Redesigning an antibody Fv against a Pseudomonas DUF3077 domain-containing protein

Target sequence: MKLKTTGVATFACDTPKGKVELLRVMPGLAAEEVLQDVVKMLSCMTELTRRAMARPDDVEVLMRSGYYLNGMAKALVEDLLLGLHGESGATAH

Starting Fv, with VH and VL each numbered sequentially: VH: EVQLVQSGAEVKKPGESLRISCKGSGYYKIALKIEWVRQMPGKGLEWMGDIKLDDSAFNYSPSFQGHVTISADKSISTAYLQWSSLKASDTAMYYCARPNQSLGPMFAYWGQGTLVTVSS VL: DIVMTQTPLSLPVTPGEPASISCKSSQSLTVPDEDLNGLTWYLQKPGQSPQLLIYWASNRDSGVPDRFSGSGSGTDFTLKISRVEAEDVGVYYCQNNYSMHYTFGQGTKLEIK

Predicted structure:
């Protein structure tokens, strides 16, 4: 597969001033490598959730960690989807 | 096709408020983002900031943060640029733009511009 | 923020002759490991909105004549017009797309002398 990231998608997080675009997906990354990293992020989120259910005193830090991993994984997948849908350009509309 | 249509020219006095708009036409797509650019009379282009239409996530240039407000209404595919109290130095042409989402962040599509004139 | 510096700021050219515009950035615009450069060129013709010319330093946008070419990497970039035509008059801008703060160069006004 020759799909690469476009660098358009961003990770945004909540701040007191509103939702701020904080990080951008780096352009030119190979899709297979990115998806492998997304799988790892999803595995980490599964483990963070499991530990949060078992460790009530740690729920905030565990869920906050999951929030960031989820946002980054979503941005990576969104960026790859943008590359897939727009490659022909003329038919994207 | 992709088109960006901006609201009409404005003539205002210092201290007045103003909101101008940029409406995207075409398909609703994920992560649609609108960029704002200022061009003062006889001067170059200045990137002001941007907003994602789907969740209103924003990113301001340090030079413009706190001086303007960028907002969006995704139900009508529209981004806004707003001043609470205009100054004469806000006199400029204001463009909106957006990337070609599949190629990268470059500003591939531009609106026609909105001329804002602020004079006493 | 990345500062973009264009030279010259004014470029009078005789029709049919070549033109060259330099753009330098205060930081490298090269994406690591991909040899990809986040540098874009625009043309703003008199009385018009800017239009995209070159993206990723060297790729012409659809409909841009092949007399326009972009080159460079890192911090040094060049836009060349092999044979200037009357329709090429306007202001040329470079722009950083490497960072999320998309700063522009000052512009280069190309005019026919």
């Amino acid at each position: 597969m020759k799909l690469k990231t476009t660098g358009v998608a961003t990770f945004a997080c909540d701040t007191p001033k509103g939702k701020v675009e904080l990080l951008r997906v780096m352009p030119g990354l190979a899709a297979e490598e990115v998806l492998q990293d997304v799988v790892k992020m999803l595995s980490c989120m599964t483990e963070l959730t499991r530990r949060a259910m078992a460790r009530p005193d740690d729920v905030e830090v565990l869920m906050r960690s999951g929030y960031y991993l989820n946002g980054m994984a979503k941005a990576l997948v969104e960026d790859l989807l943008l590359g897939l849908h727009g490659e022909s350009g003329a038919t994207a509309h | 096709e992709v088109q960006l249509v901006q609201s009409g020219a404005e003539v205002k006095k210092p201290g007045e408020s103003l909101r101008i708009s940029c409406k995207g036409s075409g398909y609703y797509k994920i992560a649609l983002k609108i960029e704002w650019v200022r061009q003062m009379p006889g001067k170059g282009l200045e990137w002001m900031g941007d907003i994602k239409l789907d969740d209103s996530a924003f990113n301001y240039s340090p030079s413009f943060q706190g001086h303007v407000t960028i907002s969006a209404d995704k139900s009508i595919s529209t981004a806004y640029l707003q001043w609470s109290s205009l100054k004469a130095s806000d006199t400029a042409m204001y463009y909106c733009a957006r990337p070609n989402q599949s190629l990268g962040p470059m500003f591939a599509y531009w609106g026609q511009g909105t001329l804002v004139t602020v004079s006493s | 923020d990345i500062v973009m510096t264009q030279t010259p700021l004014s470029l009078p050219v005789t029709p049919g002759e070549p033109a060259s515009i330099s753009c330098k950035s205060s930081q490298s615009l090269t994406v690591p490991d991909e040899d990809l450069n986040g540098l874009t060129w625009y043309l703003q013709k008199p009385g018009q909105s800017p239009q995209l010319l070159i993206y990723w330093a060297s790729n012409r946008d659809s409909g841009v004549p092949d007399r326009f070419s972009g080159s460079g990497s890192g911090t040094d970039f060049t836009l060349k017009i092999s044979r200037v035509e009357a329709e090429d008059v306007g202001v040329y801008y470079c722009q950083n797309n490497y960072s999320m703060h998309y700063t522009f160069g000052q512009g280069t006004k190309l005019e026919i002398k």

None of these binders has been made or tested; all structures and binding effects are computed.

Problem: VH Asn59 rests against target Glu21. Categorise asparagine 59 to tyrosine: affinity-enhancing, affinity-reducing or affinity-neutral.

Solution: Affinity-neutral, by prediction. The larger ring meets the same glutamate and finds no new partner. The starting design remains the current lead.

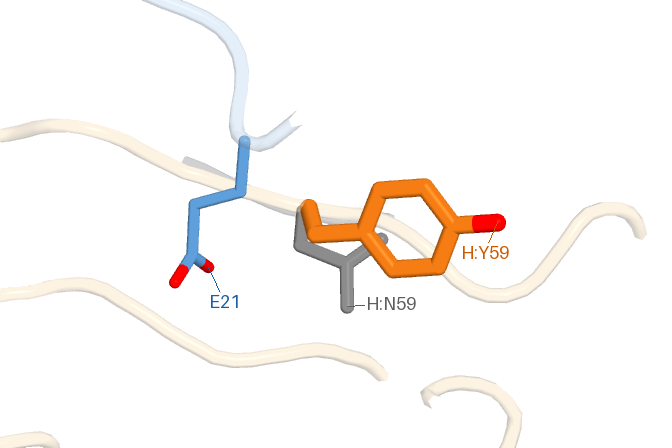
VH asparagine 59 to tyrosine beside target Glu21, with the old side chain gray, the new one orange and target residues blue. These views use one predicted model apiece and draw its polar contacts as dashes; the text counts only contacts that most of the models share.

Problem: VH Lys52, in CDR-H2, also lies against target Glu21. Is predicted binding diminished by lysine 52 to arginine?

Solution: No, it is enhanced, and this becomes the current lead. Arginine keeps that contact and hydrogen-bonds to target Thr10, including its backbone, while VH Asp55 gains a salt bridge with target Lys19. The broad guanidinium group offers more hydrogen-bond donors, probably outweighing its closeness to the positive Lys19.

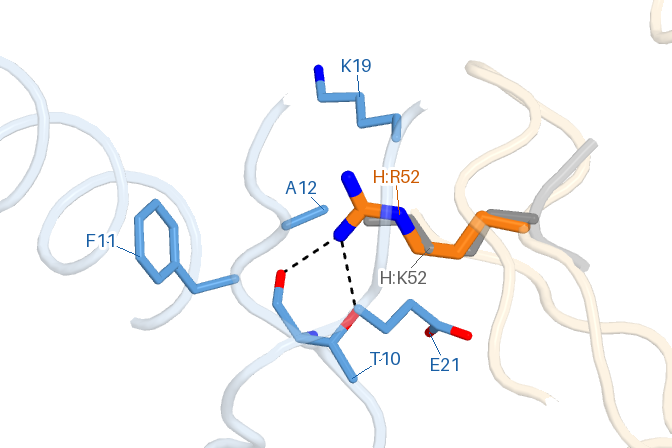
VH lysine 52 to arginine, with target Thr10, Lys19 and Glu21.

Problem: VH Tyr109, in CDR-H3, hydrogen-bonds to target Glu87. Would you expect tyrosine 109 to lysine to destabilise the complex?

Solution: No, predicted stability stays about the same, so tyrosine stays. Despite its opposite charge, lysine only brushes Glu87. A new backbone hydrogen bond between VH Gln101 and that glutamate may compensate.

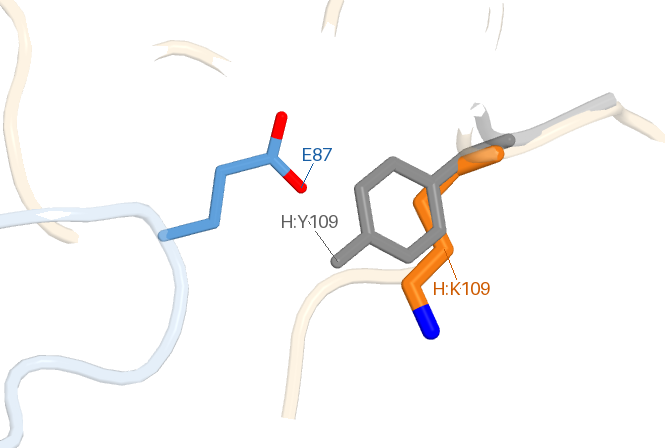
VH tyrosine 109 to lysine, with target Glu87.

Problem: VH Tyr28 touches target Leu82 and hydrogen-bonds to His85; VL Met100 lies along the target strand from Glu21 to Arg24. Are VH tyrosine 28 to valine and VL methionine 100 to isoleucine likely to make the binder stickier?

Solution: No, likely less sticky, and both are dropped. Valine loses steady contact, and the shorter, branched isoleucine no longer packs against Arg24. Either loss could be responsible.

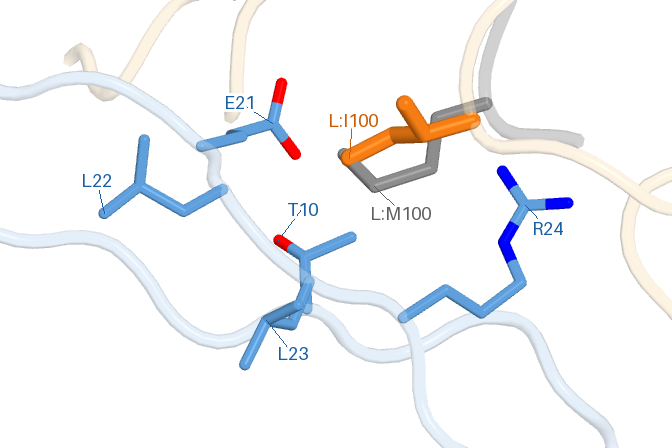
VL methionine 100 to isoleucine, with target Glu21 through Arg24.

Problem: VL Tyr98 makes a backbone hydrogen bond with target Arg24. Categorise VL tyrosine 98 to isoleucine together with VH tyrosine 28 to phenylalanine, at the position facing target Leu82 and His85.

Solution: Predicted affinity-neutral; neither is kept. The backbone bond survives, needing no particular side chain. Phenylalanine loses the tyrosine's contacts, hinting that Met100 mattered more in the previous candidate.

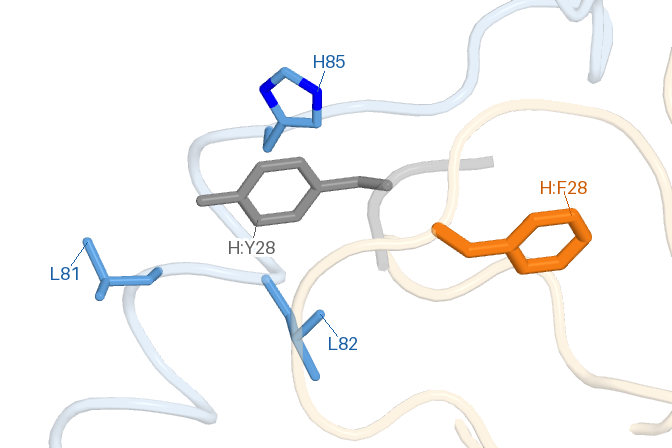
VH tyrosine 28 to phenylalanine, with target Leu81, Leu82 and His85.

Problem: VL Glu34, in CDR-L1, sits against target Gly28. Is modelled binding diminished by glutamate 34 to asparagine?

Solution: No, it is essentially undiminished, and the current lead stands. Asparagine only grazes target Pro27 and Gly28, so the glutamate's contact probably contributes little.

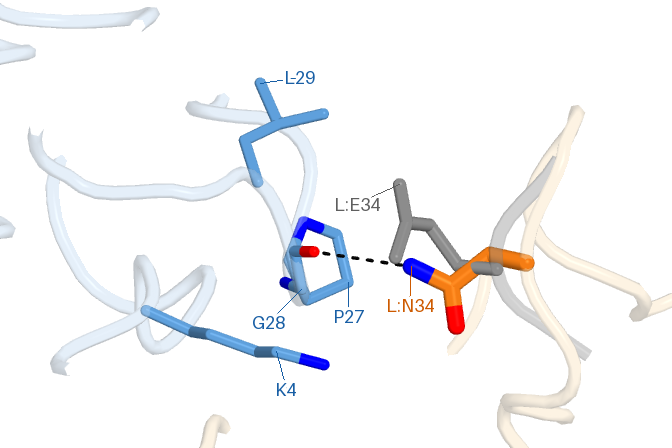
VL glutamate 34 to asparagine, with target Lys4, Pro27 and Gly28.

Problem: Target Glu87 has a salt bridge with VH Arg98, a hydrogen bond with VH Tyr109 and a light touch from VH Asn100; VL Tyr98 bonds to target Arg24. Would you expect VH arginine 98 to glutamine, asparagine 100 to glycine and tyrosine 109 to glycine, plus VL tyrosine 98 to phenylalanine, to destabilise the complex?

Solution: Yes, it is likely destabilised, and the set is dropped. All three VH positions let go of Glu87, VL Phe98 merely skims Arg24, and VH Phe58 loses its backbone bond to target Glu21. Added flexibility from the glycines may also hurt.

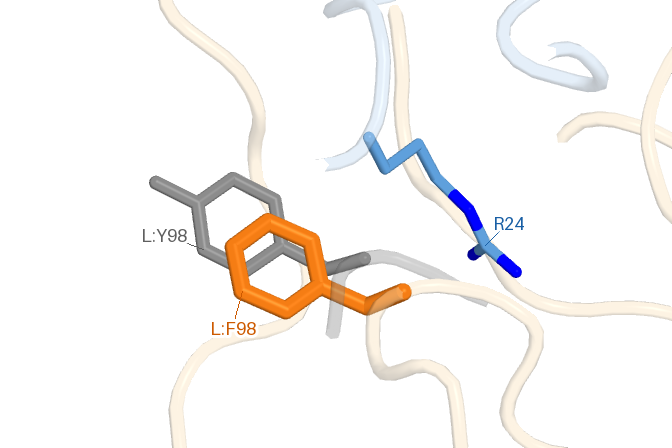
VL tyrosine 98 to phenylalanine, with target Arg24.

Problem: In VH, Tyr28 meets target Leu82 and His85, Arg52 bonds to target Thr10, and Asn100 and Leu103 skim target Glu87 and Thr6 respectively. Are tyrosine 28 to isoleucine, arginine 52 to lysine, asparagine 100 to aspartate and leucine 103 to lysine likely to make the binder stickier?

Solution: No, likely less sticky; none is adopted. The modelled placement is too uncertain to read contacts from, though undoing the earlier arginine gain is a plausible contributor.

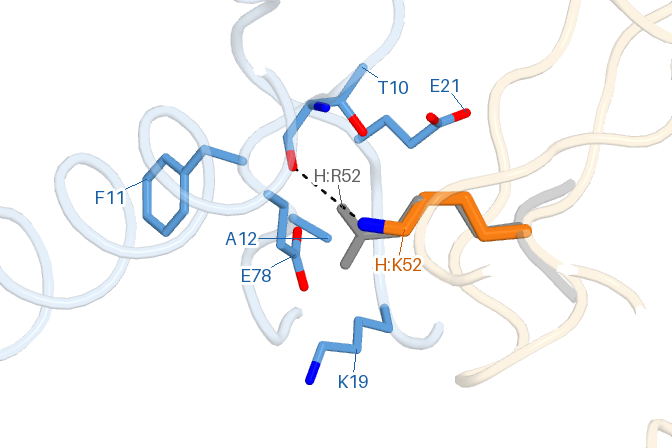
VH arginine 52 to lysine, with target Thr10, Glu21 and Glu78.

Problem: VH Asp55 forms a salt bridge with target Lys19. Categorise aspartate 55 to glutamate.

Solution: Predicted affinity-enhancing, giving a new current lead. Glutamate bridges both target Lys19 and Lys74 and packs against Ala12, while VH Arg52 pairs with target Glu78. The extra methylene apparently supplies the reach, at the tolerable price of approaching the negative Glu78.

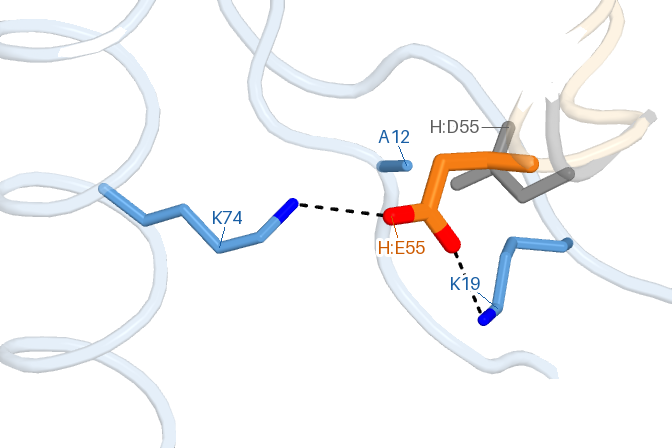
VH aspartate 55 to glutamate, with target Ala12, Lys19 and Lys74.

Problem: VH Leu103 grazes target Thr6, and VL Val31 touches target Met26. Is predicted binding diminished by VH leucine 103 to lysine with VL valine 31 to phenylalanine?

Solution: No, it is enhanced, and both join the current lead. Lysine remains peripheral, while phenylalanine and nearby VL Leu36 settle against target Pro27. Aromatic rings pack well with proline, a plausible explanation, although neither change is tried alone.

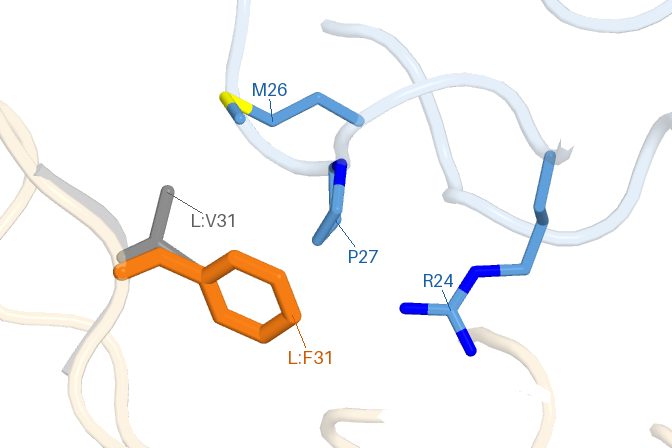
VL valine 31 to phenylalanine, with target Met26 and Pro27.

Problem: VH Tyr28 now lacks steady contact, VH Pro105 skims target Thr6 to Val8 and Arg24, VL Tyr98 bonds to that arginine, and VL Tyr102 brushes it. Would you expect VH tyrosine 28 to arginine and proline 105 to valine, with VL tyrosine 98 to histidine and tyrosine 102 to leucine, to destabilise the complex?

Solution: No, stability likely stays similar; the current lead is retained. The new residues make faint contact at most. VH Met106 gains packing with target Val8 and VL Asn97 gains a hydrogen bond to Arg24, perhaps offsetting the losses.

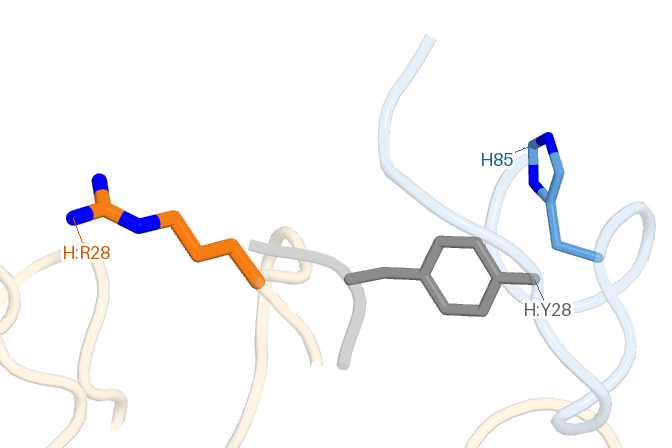
VH tyrosine 28 to arginine, with target His85.

Problem: VH Ile30 contacts target Glu78 and Leu81, and VH Ala31 contacts target Ala9. VH Phe58 covers target Gly18 to Val20, and VL Met100 covers target Glu21, Leu23 and Arg24. Are VH isoleucine 30 to glutamine, alanine 31 to arginine and phenylalanine 58 to histidine, with VL methionine 100 to aspartate, likely to make the binder stickier?

Solution: No, likely far less sticky, and all are discarded. Glutamine and arginine lose steady contact, and aspartate only grazes Arg24. Histidine keeps the backbone pairing with target Lys19 and Glu21 but covers less surface. Replacing so much nonpolar packing with polar groups probably explains the drop.

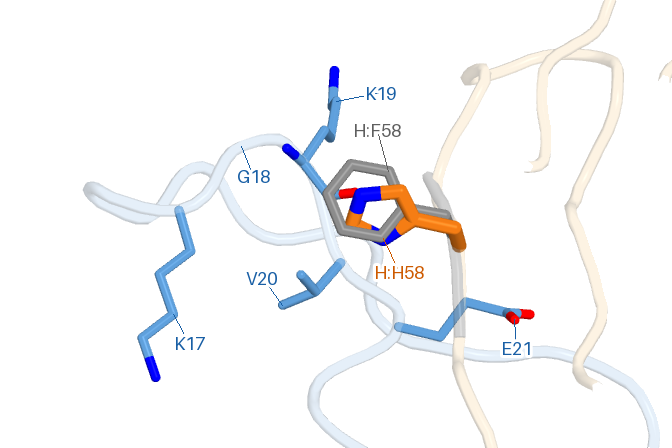
VH phenylalanine 58 to histidine, with target Lys17 through Glu21.

Problem: In VH, Ile30 meets target Glu78 and Leu81, Glu55 bridges target Lys19 and Lys74, and Lys103 and Pro105 lightly touch the target around Thr6. Categorise isoleucine 30 to alanine, glutamate 55 to aspartate, lysine 103 to serine and proline 105 to glutamate together.

Solution: Affinity-reducing, by prediction; the current lead holds. Alanine loses Leu81, aspartate misses Lys74, and positions 103 and 105 disengage. VH Arg52 also loses its Glu78 bridge. Shortening positions 30 and 55 is a likely contributor.

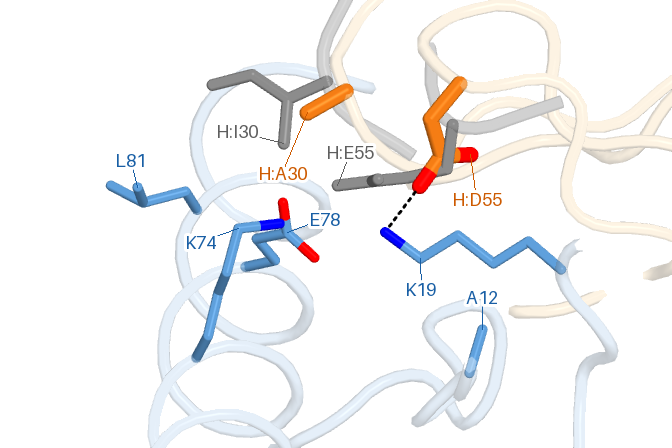
VH glutamate 55 to aspartate and isoleucine 30 to alanine, with target Lys19, Lys74, Glu78 and Leu81.

Problem: VH Arg52 and Glu55 pair with target Glu78, Lys19 and Lys74; VH Lys103 grazes target Thr6, and VL Asn37 has no steady partner. Is predicted binding diminished by VH arginine 52 to lysine, glutamate 55 to aspartate and lysine 103 to leucine, with VL asparagine 37 to glutamine?

Solution: Yes, diminished, so the set is dropped. Lysine still bonds to target Thr10, but the salt bridges at positions 52 and 55 vanish, the likeliest cause. Leucine and glutamine add no new contact.

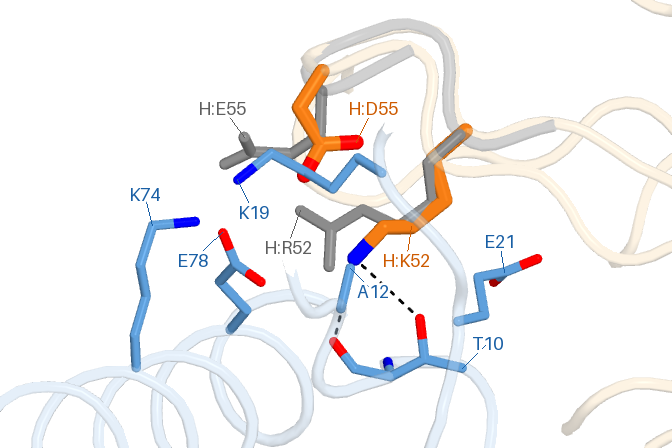
VH arginine 52 to lysine and glutamate 55 to aspartate, with target Thr10, Lys19, Lys74 and Glu78.

Problem: VL Asn97 and Ser99 make backbone hydrogen bonds with target Arg24, VH Glu55 spans target Lys19 and Lys74, and VH Tyr28 is unengaged. Would you expect VH tyrosine 28 to leucine and glutamate 55 to aspartate, with VL asparagine 97 to isoleucine and serine 99 to threonine, to destabilise the complex?

Solution: Yes, it is likely greatly destabilised; nothing carries forward. Aspartate again misses Lys74, and leucine finds no partner. Isoleucine keeps its Arg24 bond, but threonine does not. These losses only partly explain so large a fall.

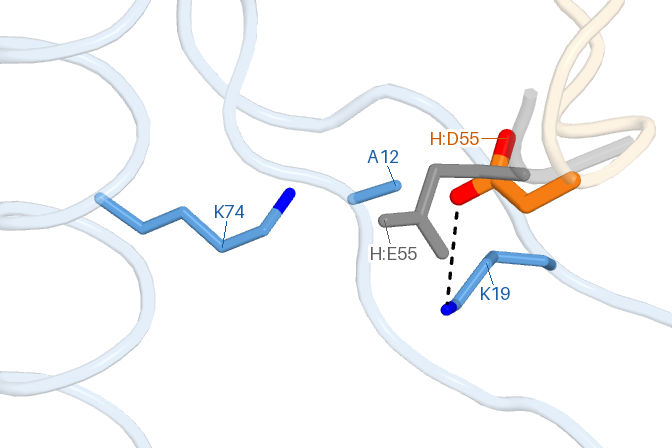
VH glutamate 55 to aspartate, with target Ala12, Lys19 and Lys74.

Problem: VH Lys29, in CDR-H1, has no steady target contact. Is lysine 29 to serine likely to make the binder stickier?

Solution: No, likely unchanged, and lysine stays. Serine is equally unengaged, so there is probably little to gain or lose.

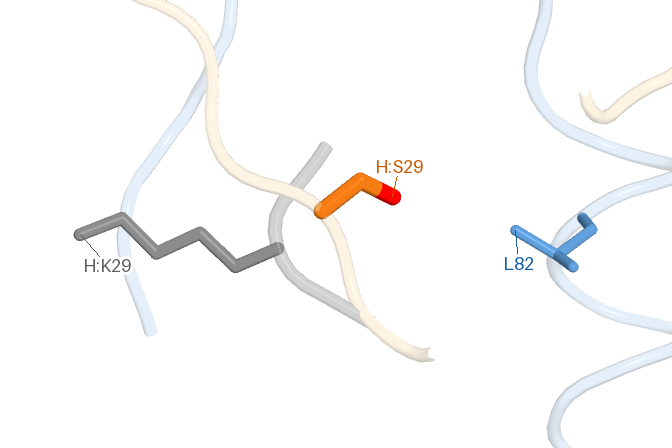
VH lysine 29 to serine, with target Leu82.

Problem: VL Pro32 rests against target Met26, VH Arg52 and Glu55 hold their salt bridges, and VH Lys103 skims target Thr6. Categorise VH arginine 52 to lysine, glutamate 55 to aspartate and lysine 103 to leucine, with VL proline 32 to glycine.

Solution: Predicted strongly affinity-reducing, and discarded. The bridges disappear again, and glycine abandons Met26. The same VH changes cost less alongside VL Gln37, suggesting that proline's packing and rigidity matter, though that glutamine may also have helped.

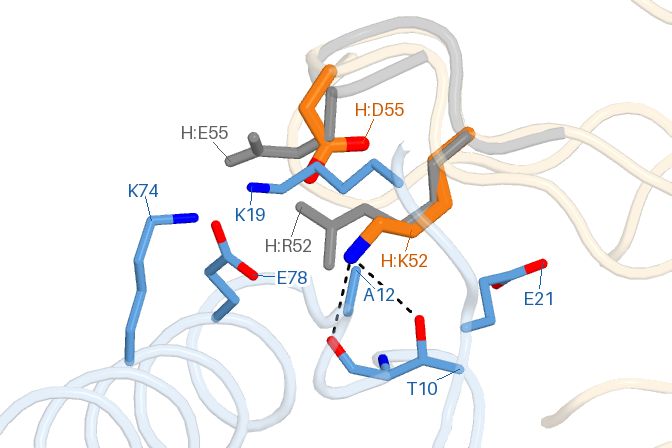
VH arginine 52 to lysine and glutamate 55 to aspartate, with target Thr10, Lys19, Lys74 and Glu78.

Problem: VH Ala31 touches target Ala9, while VH Met106, VL Asn37 and VL His101 lack steady contacts. Is predicted binding diminished by VH alanine 31 to valine and methionine 106 to phenylalanine, with VL asparagine 37 to glutamine and histidine 101 to arginine?

Solution: No, it is enhanced, and all four enter the current lead. Valine nestles among target Val8, Ala9, Glu78 and Leu82, and VH Tyr28 and Ile30 regain Leu82. Filling this largely nonpolar patch plausibly helps, but the other changes, though still without contacts, could act indirectly.

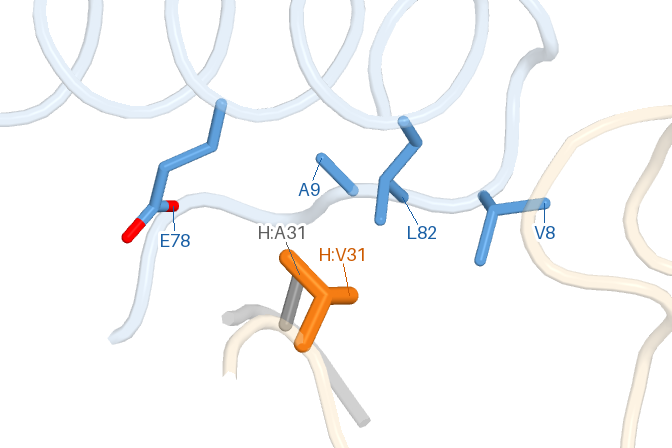
VH alanine 31 to valine, with target Val8, Ala9, Glu78 and Leu82.

This last candidate is the best overall, with a confidently modelled interface and far better predicted binding than the start. It carries VH Val31, Arg52, Glu55, Lys103 and Phe106, and VL Phe31, Gln37 and Arg101.

Final sequence: VH: EVQLVQSGAEVKKPGESLRISCKGSGYYKIVLKIEWVRQMPGKGLEWMGDIRLDESAFNYSPSFQGHVTISADKSISTAYLQWSSLKASDTAMYYCARPNQSKGPFFAYWGQGTLVTVSS VL: DIVMTQTPLSLPVTPGEPASISCKSSQSLTFPDEDLQGLTWYLQKPGQSPQLLIYWASNRDSGVPDRFSGSGSGTDFTLKISRVEAEDVGVYYCQNNYSMRYTFGQGTKLEIK

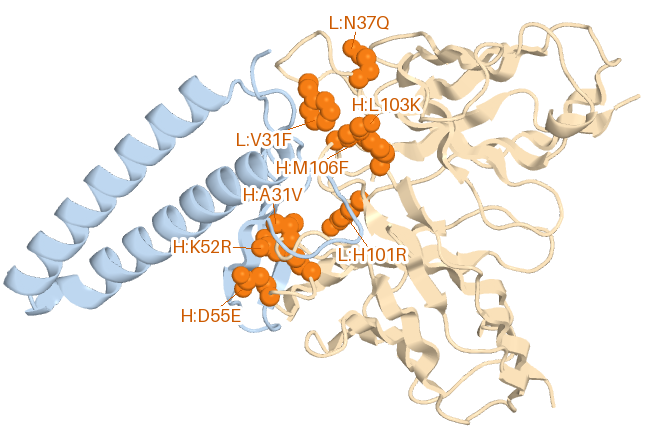
The final complex, with the target pale blue, the binder pale orange and side chains that differ from the start as orange spheres.

For this target, the predictions favor long charged side chains in CDR-H2: arginine at VH 52 for target Thr10 and Glu78, and glutamate at VH 55 for target Lys19 and Lys74. Both gains come from single changes, making them the best supported.

The predictions also favor nonpolar packing: VH Ile30 and Val31 near target Leu81, Leu82 and Val8, VH Phe58 and VL Met100 along the target strand from Lys19 to Arg24, and VL Phe31 and Pro32 over target Met26 and Pro27. The best design keeps its CDR-L3 backbone bonds to target Arg24 and the VH Arg98 bridge to target Glu87. The models argue against shortening VH 52 or 55, making the packing positions polar, or putting glycine at contacting loop positions, though these warnings rest largely on combined changes.